Engineer: The target is a DUF5615 domain-containing protein from Alphaproteobacteria: MKFLIDANLPDQLTREFVDAGHECTHVETILPRYSPDTTIARIANETGAVVVSRDSDYAQFSRDGLLTAPLIWVRLGNLRRAALAAAIRSRLPAIINSIEAGERIIVIR

The starting nanobody, numbered sequentially, is: QVQLQESGGGLVQAGGSLRLSCAASGQTFSIRSMGWFRQAPGKEREFVALIILPLDYTYYADSVQGRFTISRDNAETTVYLQMNSLKPEDTAVYYCAAWGPSDDPDPVGVTYWGQGTQVTVSS

Analyst: All structures and binding outcomes here are computational estimates, and none has been measured.

Engineer: What does R32K/P101L do?

Analyst: It is expected to hurt. In the starting design, CDR1 residue R32 hydrogen-bonds to target T25, and P101 in CDR3 grazes target T29. The variant has no reliable pose, so neither edit can be singled out.

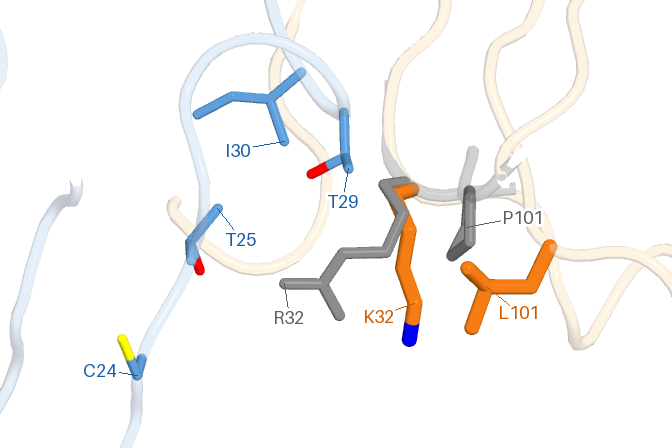
R32K/P101L overlaid on the earlier pose near target T25 and T29, with old side chains gray, new ones orange and target residues blue. The close-ups each come from a single predicted structure, whose polar contacts are dashed; a bond that most other predictions lack is treated as absent in the text.

Engineer: And R32N/W99F?

Analyst: Predicted binding is improved, making this the incumbent. The shorter N32 trades the bond to target T25 for hydrogen bonds to target T29, including its backbone. In CDR3, F99 packs against target I30, L31 and P32 as tryptophan did, but cannot donate its hydrogen bond to the L31 backbone. The pose also shifts, so the credit cannot be divided.

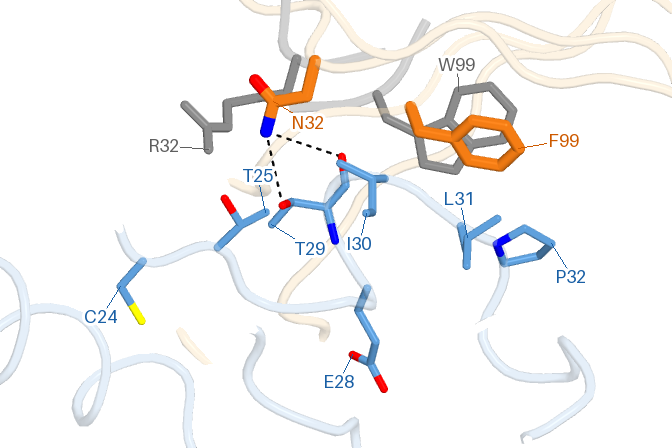
R32N/W99F beside target T25 and T29 through P32.

Engineer: What about D106L/G109N in CDR3?

Analyst: The predicted effect is strongly negative. D106 has no stable target contact and G109 only brushes target E28. The variant yields no dependable pose, and those sparse contacts don't explain why.

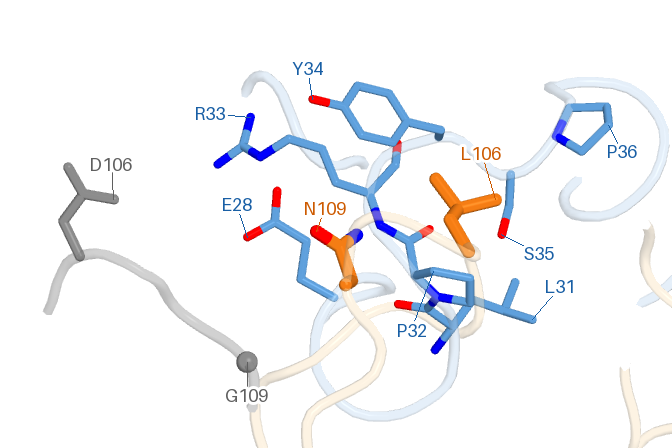
D106L/G109N overlaid on the earlier pose near target E28 and L31 through P36.

Engineer: How does F29S/F99I fare?

Analyst: It is expected to help, and both edits carry forward. Binder position 29 in CDR1 makes no lasting contact before or after. I99 keeps the hydrophobic packing on target I30, L31 and P32 and adds T29. In a shifted pose, binder N32 and I52 gain packing on I30, while binder D62 loses a salt bridge to target R42. Neither edit is isolated.

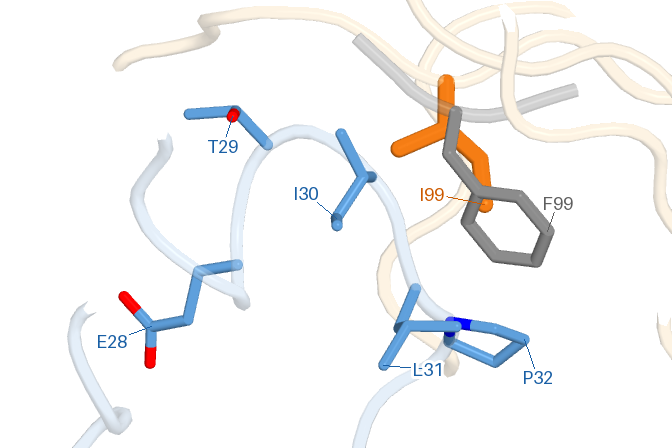
F99I beside target E28 through P32.

Engineer: What happens with S33F in CDR1?

Analyst: Predicted binding is sharply reduced, with no credible pose. S33 packs against target I30 and hydrogen-bonds to its backbone. Phenylalanine lacks the hydroxyl and is probably too bulky for such a close approach.

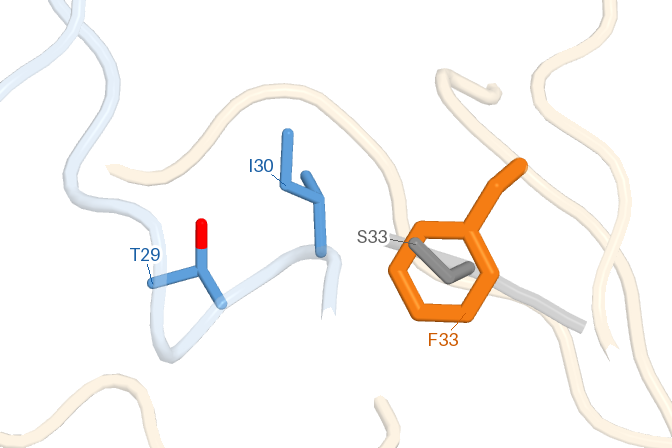
S33F beside target T29 and I30.

Engineer: And Y59Q/G100L?

Analyst: The predicted effect is negative. Y59 in CDR2 rests on target T39, whereas glutamine only skims L31, T39 and I43. In CDR3, leucine at 100 grazes target T29 just as glycine does. Losing the ring's broad surface is a plausible cause, though the edits come together.

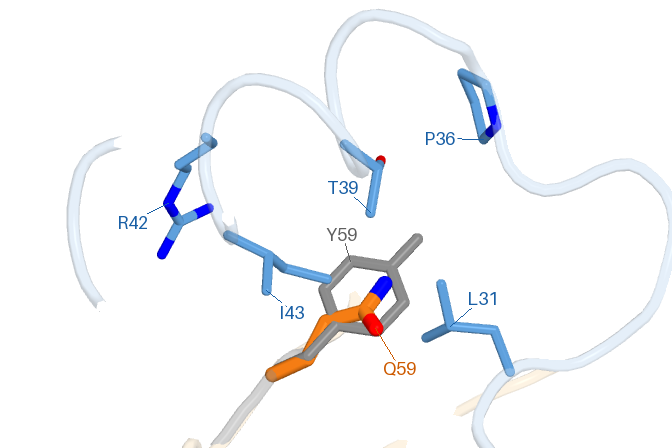
Y59Q near target L31, T39 and I43.

Engineer: What does I99V do?

Analyst: It is expected to hurt badly. Valine retains target I30 and L31 but loses the packing on T29 and P32. Though just a carbon shorter than isoleucine, it seems too small to span this stretch.

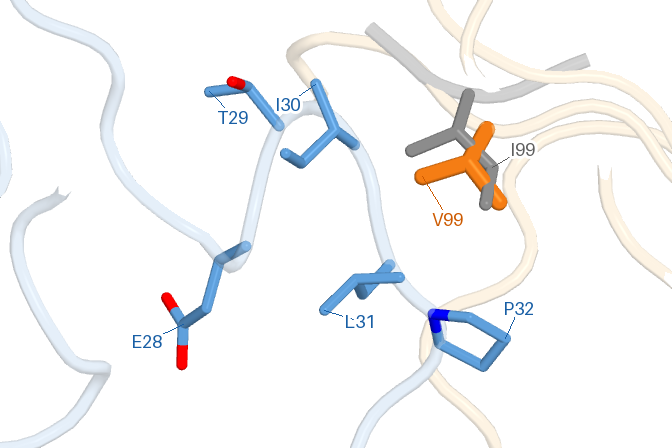
I99V beside target E28 through P32.

Engineer: How about G100Q/G109Y?

Analyst: Predicted binding is greatly reduced. The CDR3 glycines lightly touch the target, G100 at T29 and G109 at R33, and the variant finds no convincing pose. Added bulk or lost flexibility might disturb the loop, but the contacts cannot settle that.

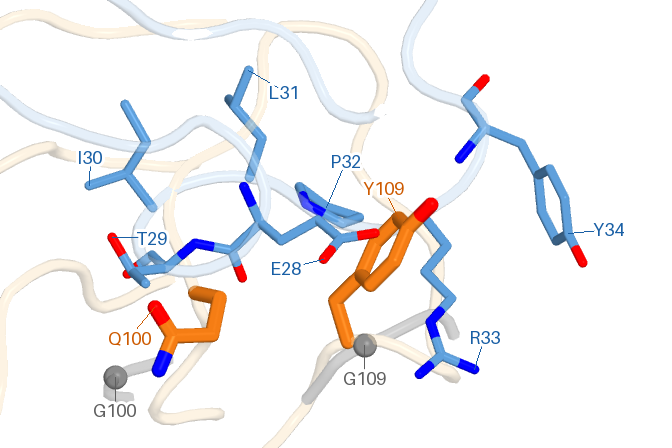
G100Q/G109Y overlaid on the earlier pose near target E28 through Y34.

Engineer: And P54V in CDR2?

Analyst: The predicted effect is positive, so V54 joins the incumbent. Proline and valine both merely brush target T25 and I30, so contacts don't explain the gain. Removing proline's backbone constraint may let the loop settle better.

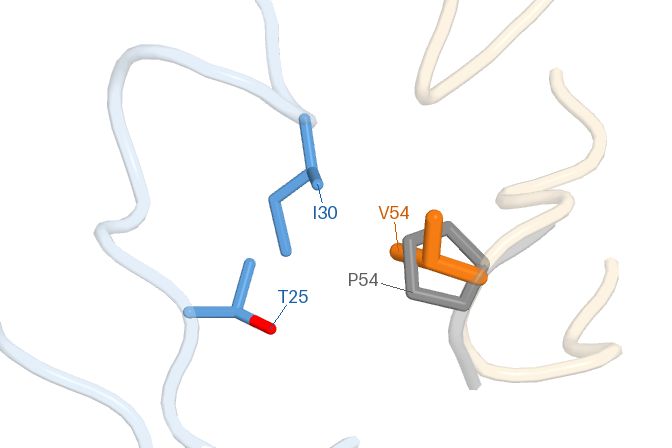
P54V near target T25 and I30.

Engineer: What about its neighbor, L55S?

Analyst: Predicted binding is much reduced. L55 lightly touches target I30, I43 and T47, while serine reaches only T47. Binder Y57 also loses its hydrogen bond to target E46 and its packing on T47, and binder I52 moves from target I30 to I43. The leucine may hold CDR2 in place against this largely nonpolar patch.

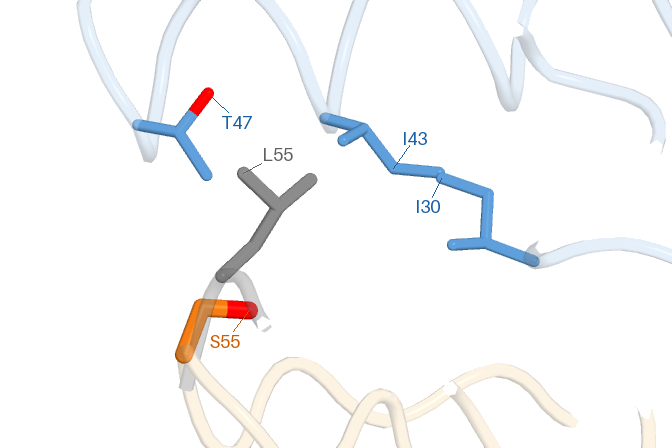
L55S near target I30, I43 and T47.

Engineer: How does L55G/V108Y compare with the incumbent?

Analyst: It is expected to hurt. G55 has no stable contact, and again binder Y57 loses target E46 and binder I52 leaves target I30. In CDR3, Y108 preserves valine's hydrogen bond to target R33, which runs backbone to backbone. The echo of L55S points toward the missing leucine.

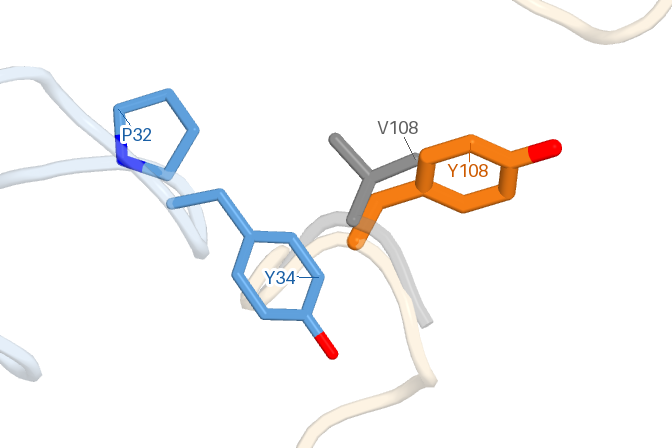
V108Y near target P32 and Y34.

Engineer: What about Y59N/P101T?

Analyst: The predicted effect is negative. Y59 packs on and hydrogen-bonds to target T39, but the shorter asparagine only grazes T39 and R42. T101 reduces proline's packing on target T29 to a light touch, and binder N32 loses a hydrogen bond to T29 and its packing on target I30. Either edit could be responsible.

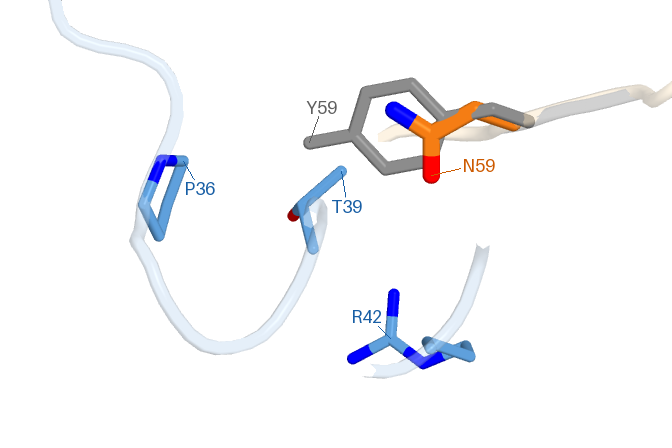
Y59N near target P36, T39 and R42.

Engineer: And I99L/G109Y?

Analyst: Predicted binding is reduced. Of isoleucine's contacts from target T29 through P32, leucine keeps only L31, so shape may matter as well as size. Y109 goes beyond glycine's light touch, packing on target E28, T29 and R33 and hydrogen-bonding to R33, but binder V108 loses its backbone bond to R33. The new contacts apparently don't repay the losses.

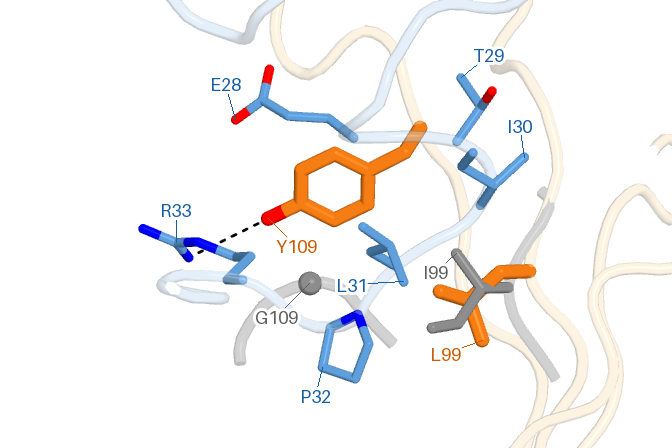
I99L/G109Y beside target E28 through R33.

Engineer: What does L50E/I52M do in CDR2?

Analyst: It is expected to hurt substantially. L50 packs on target L31, and I52 on target I30. E50 contacts both and hydrogen-bonds to the L31 backbone, while M52 reaches I30 and I43. However, the pose shifts and binder N32 loses its hydrogen bonds to target T29. Burying a charge among hydrophobic side chains is a likely cost, though methionine may contribute.

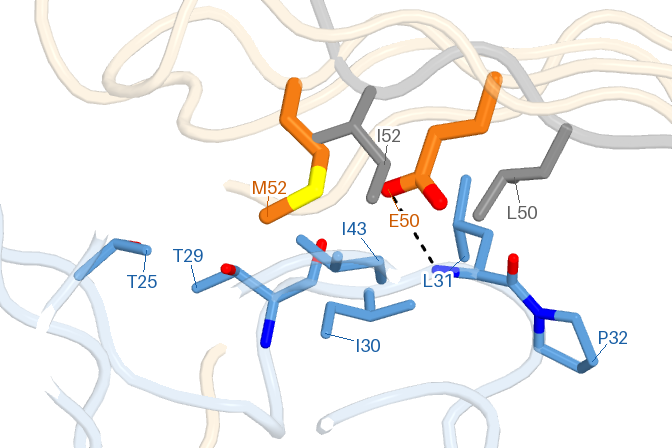
L50E/I52M near target T29 through P32 and I43.

Engineer: And P105E in CDR3?

Analyst: Predicted binding is essentially unchanged, and the incumbent stays. Proline just brushes target R33, and glutamate forms no stable contact with it despite the opposite charge, although binder D106 gains a backbone hydrogen bond to R33. Position 105 appears peripheral.

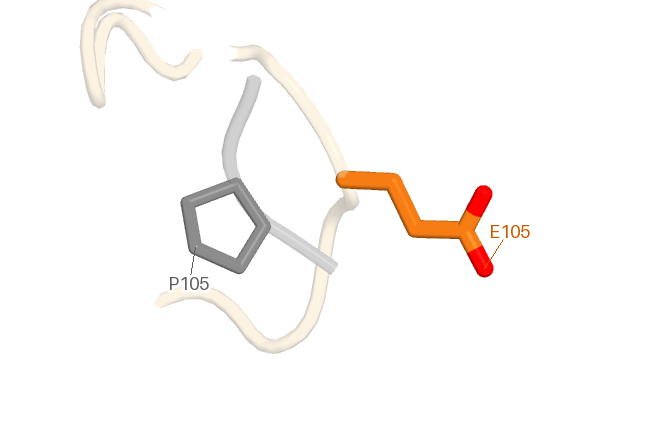
P105E with the old binder overlaid on the new pose and no target residue close enough to draw.

Engineer: How about L53I/I99F?

Analyst: The predicted effect is positive, and this becomes the incumbent. Position 53 in CDR2 has no steady contact either way. F99 covers target I30, L31 and P32 but gives up T29, whose backbone now bonds to that of binder G100 rather than to binder N32. Binder V108 gains packing on target P32. Since both swaps between phenylalanine and isoleucine come with another edit, neither residue is shown to be superior alone.

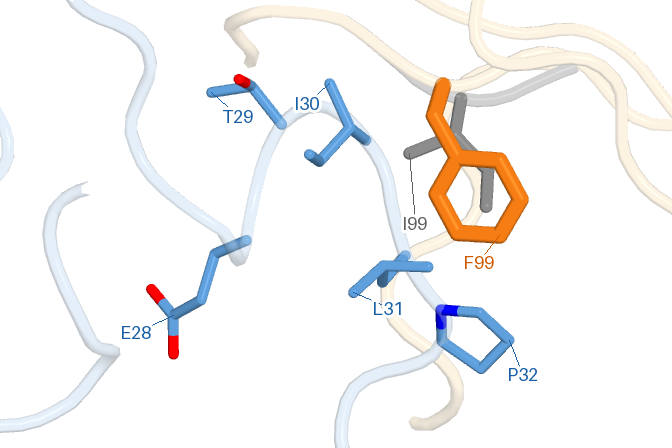
I99F beside target E28 through P32.

Engineer: What does F99T do?

Analyst: Predicted binding is heavily reduced. Threonine packs on target T29 and I30, leaving L31 and P32. The binder's G100 backbone bond and V108 packing on P32 also vanish. As with valine, a small side chain seems unable to fill the site.

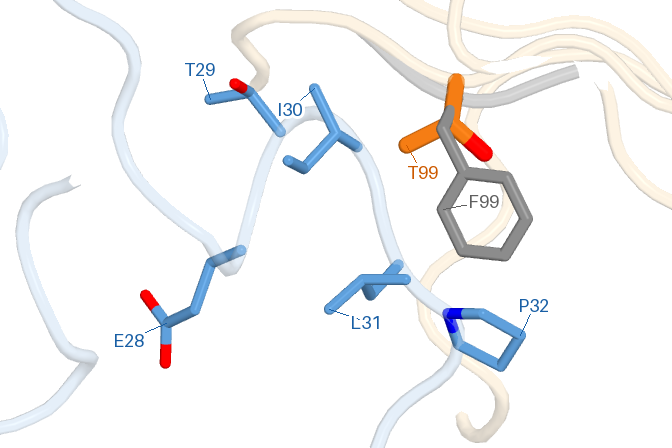
F99T beside target E28 through P32.

Engineer: And L55S/F99T together?

Analyst: The pair is expected to hurt severely, and no trustworthy pose emerges. It removes both the leucine near target I30, I43 and T47 and the ring on I30, L31 and P32, consistent with each edit's predicted harm alone.

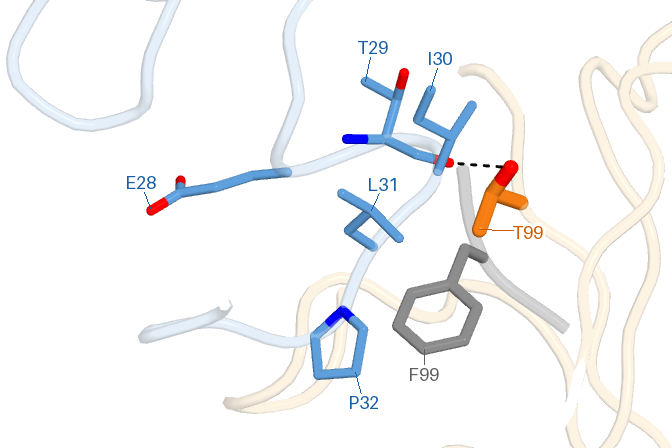
F99T, from the L55S/F99T variant, near target E28 through P32.

Engineer: What about Y59W/F99H?

Analyst: The predicted effect is negative. W59 keeps tyrosine's packing on target T39 but swaps L31 for R42. H99 touches the same residues as phenylalanine, yet binder N32, L50 and V108 lose packing on target I30, L31 and P32, respectively. The more polar histidine may suit this patch less well, but tryptophan could share the blame.

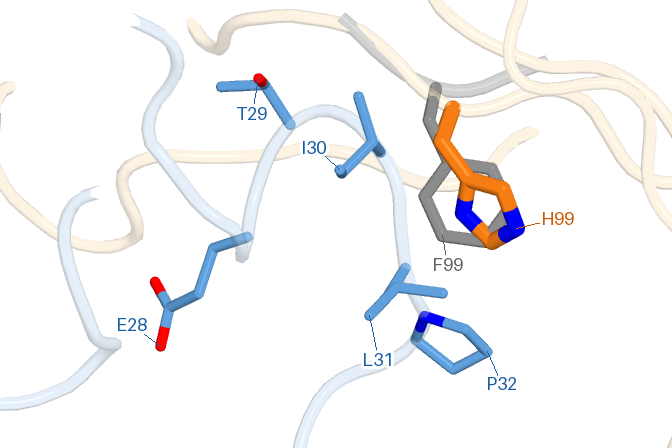
F99H beside target E28 through P32.

Engineer: Which design comes out best overall?

Analyst: The incumbent carrying F29S/R32N/L53I/P54V/W99F, whose modelled interface is confident and whose predicted binding is far better than the start's: QVQLQESGGGLVQAGGSLRLSCAASGQTSSINSMGWFRQAPGKEREFVALIIIVLDYTYYADSVQGRFTISRDNAETTVYLQMNSLKPEDTAVYYCAAFGPSDDPDPVGVTYWGQGTQVTVSS

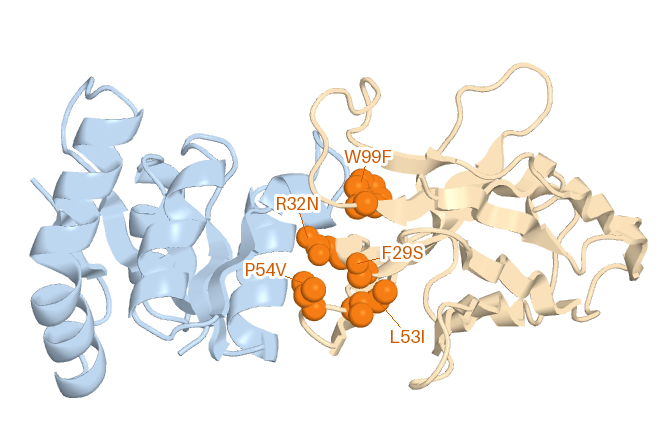
The whole final complex, with the target pale blue, the binder pale orange and side chains differing from the start as orange spheres.

Engineer: What does this target want from a binder?

Analyst: The predictions favor hydrophobic cover over target I30, L31 and P32, edged with hydrogen bonds. That means phenylalanine or isoleucine at binder 99, supported by L50 and I52. Small polar residues suit CDR1, with N32 bonding to target T29 and S33 to the I30 backbone. In CDR3, G100 and V108 pair with the backbones of target T29 and R33, while P101 packs on T29.

In CDR2, they favor V54 over proline, leucine at 55, and the tyrosines at 57 and 59, with Y57 against target I43, E46 and T47 and Y59 against L31 and T39.

They argue against valine or threonine at 99, phenylalanine at 33 and serine at 55. Less certainly, because those edits come in pairs, they also disfavor a charge at 50, replacing Y59, and enlarging the glycines at 100 and 109.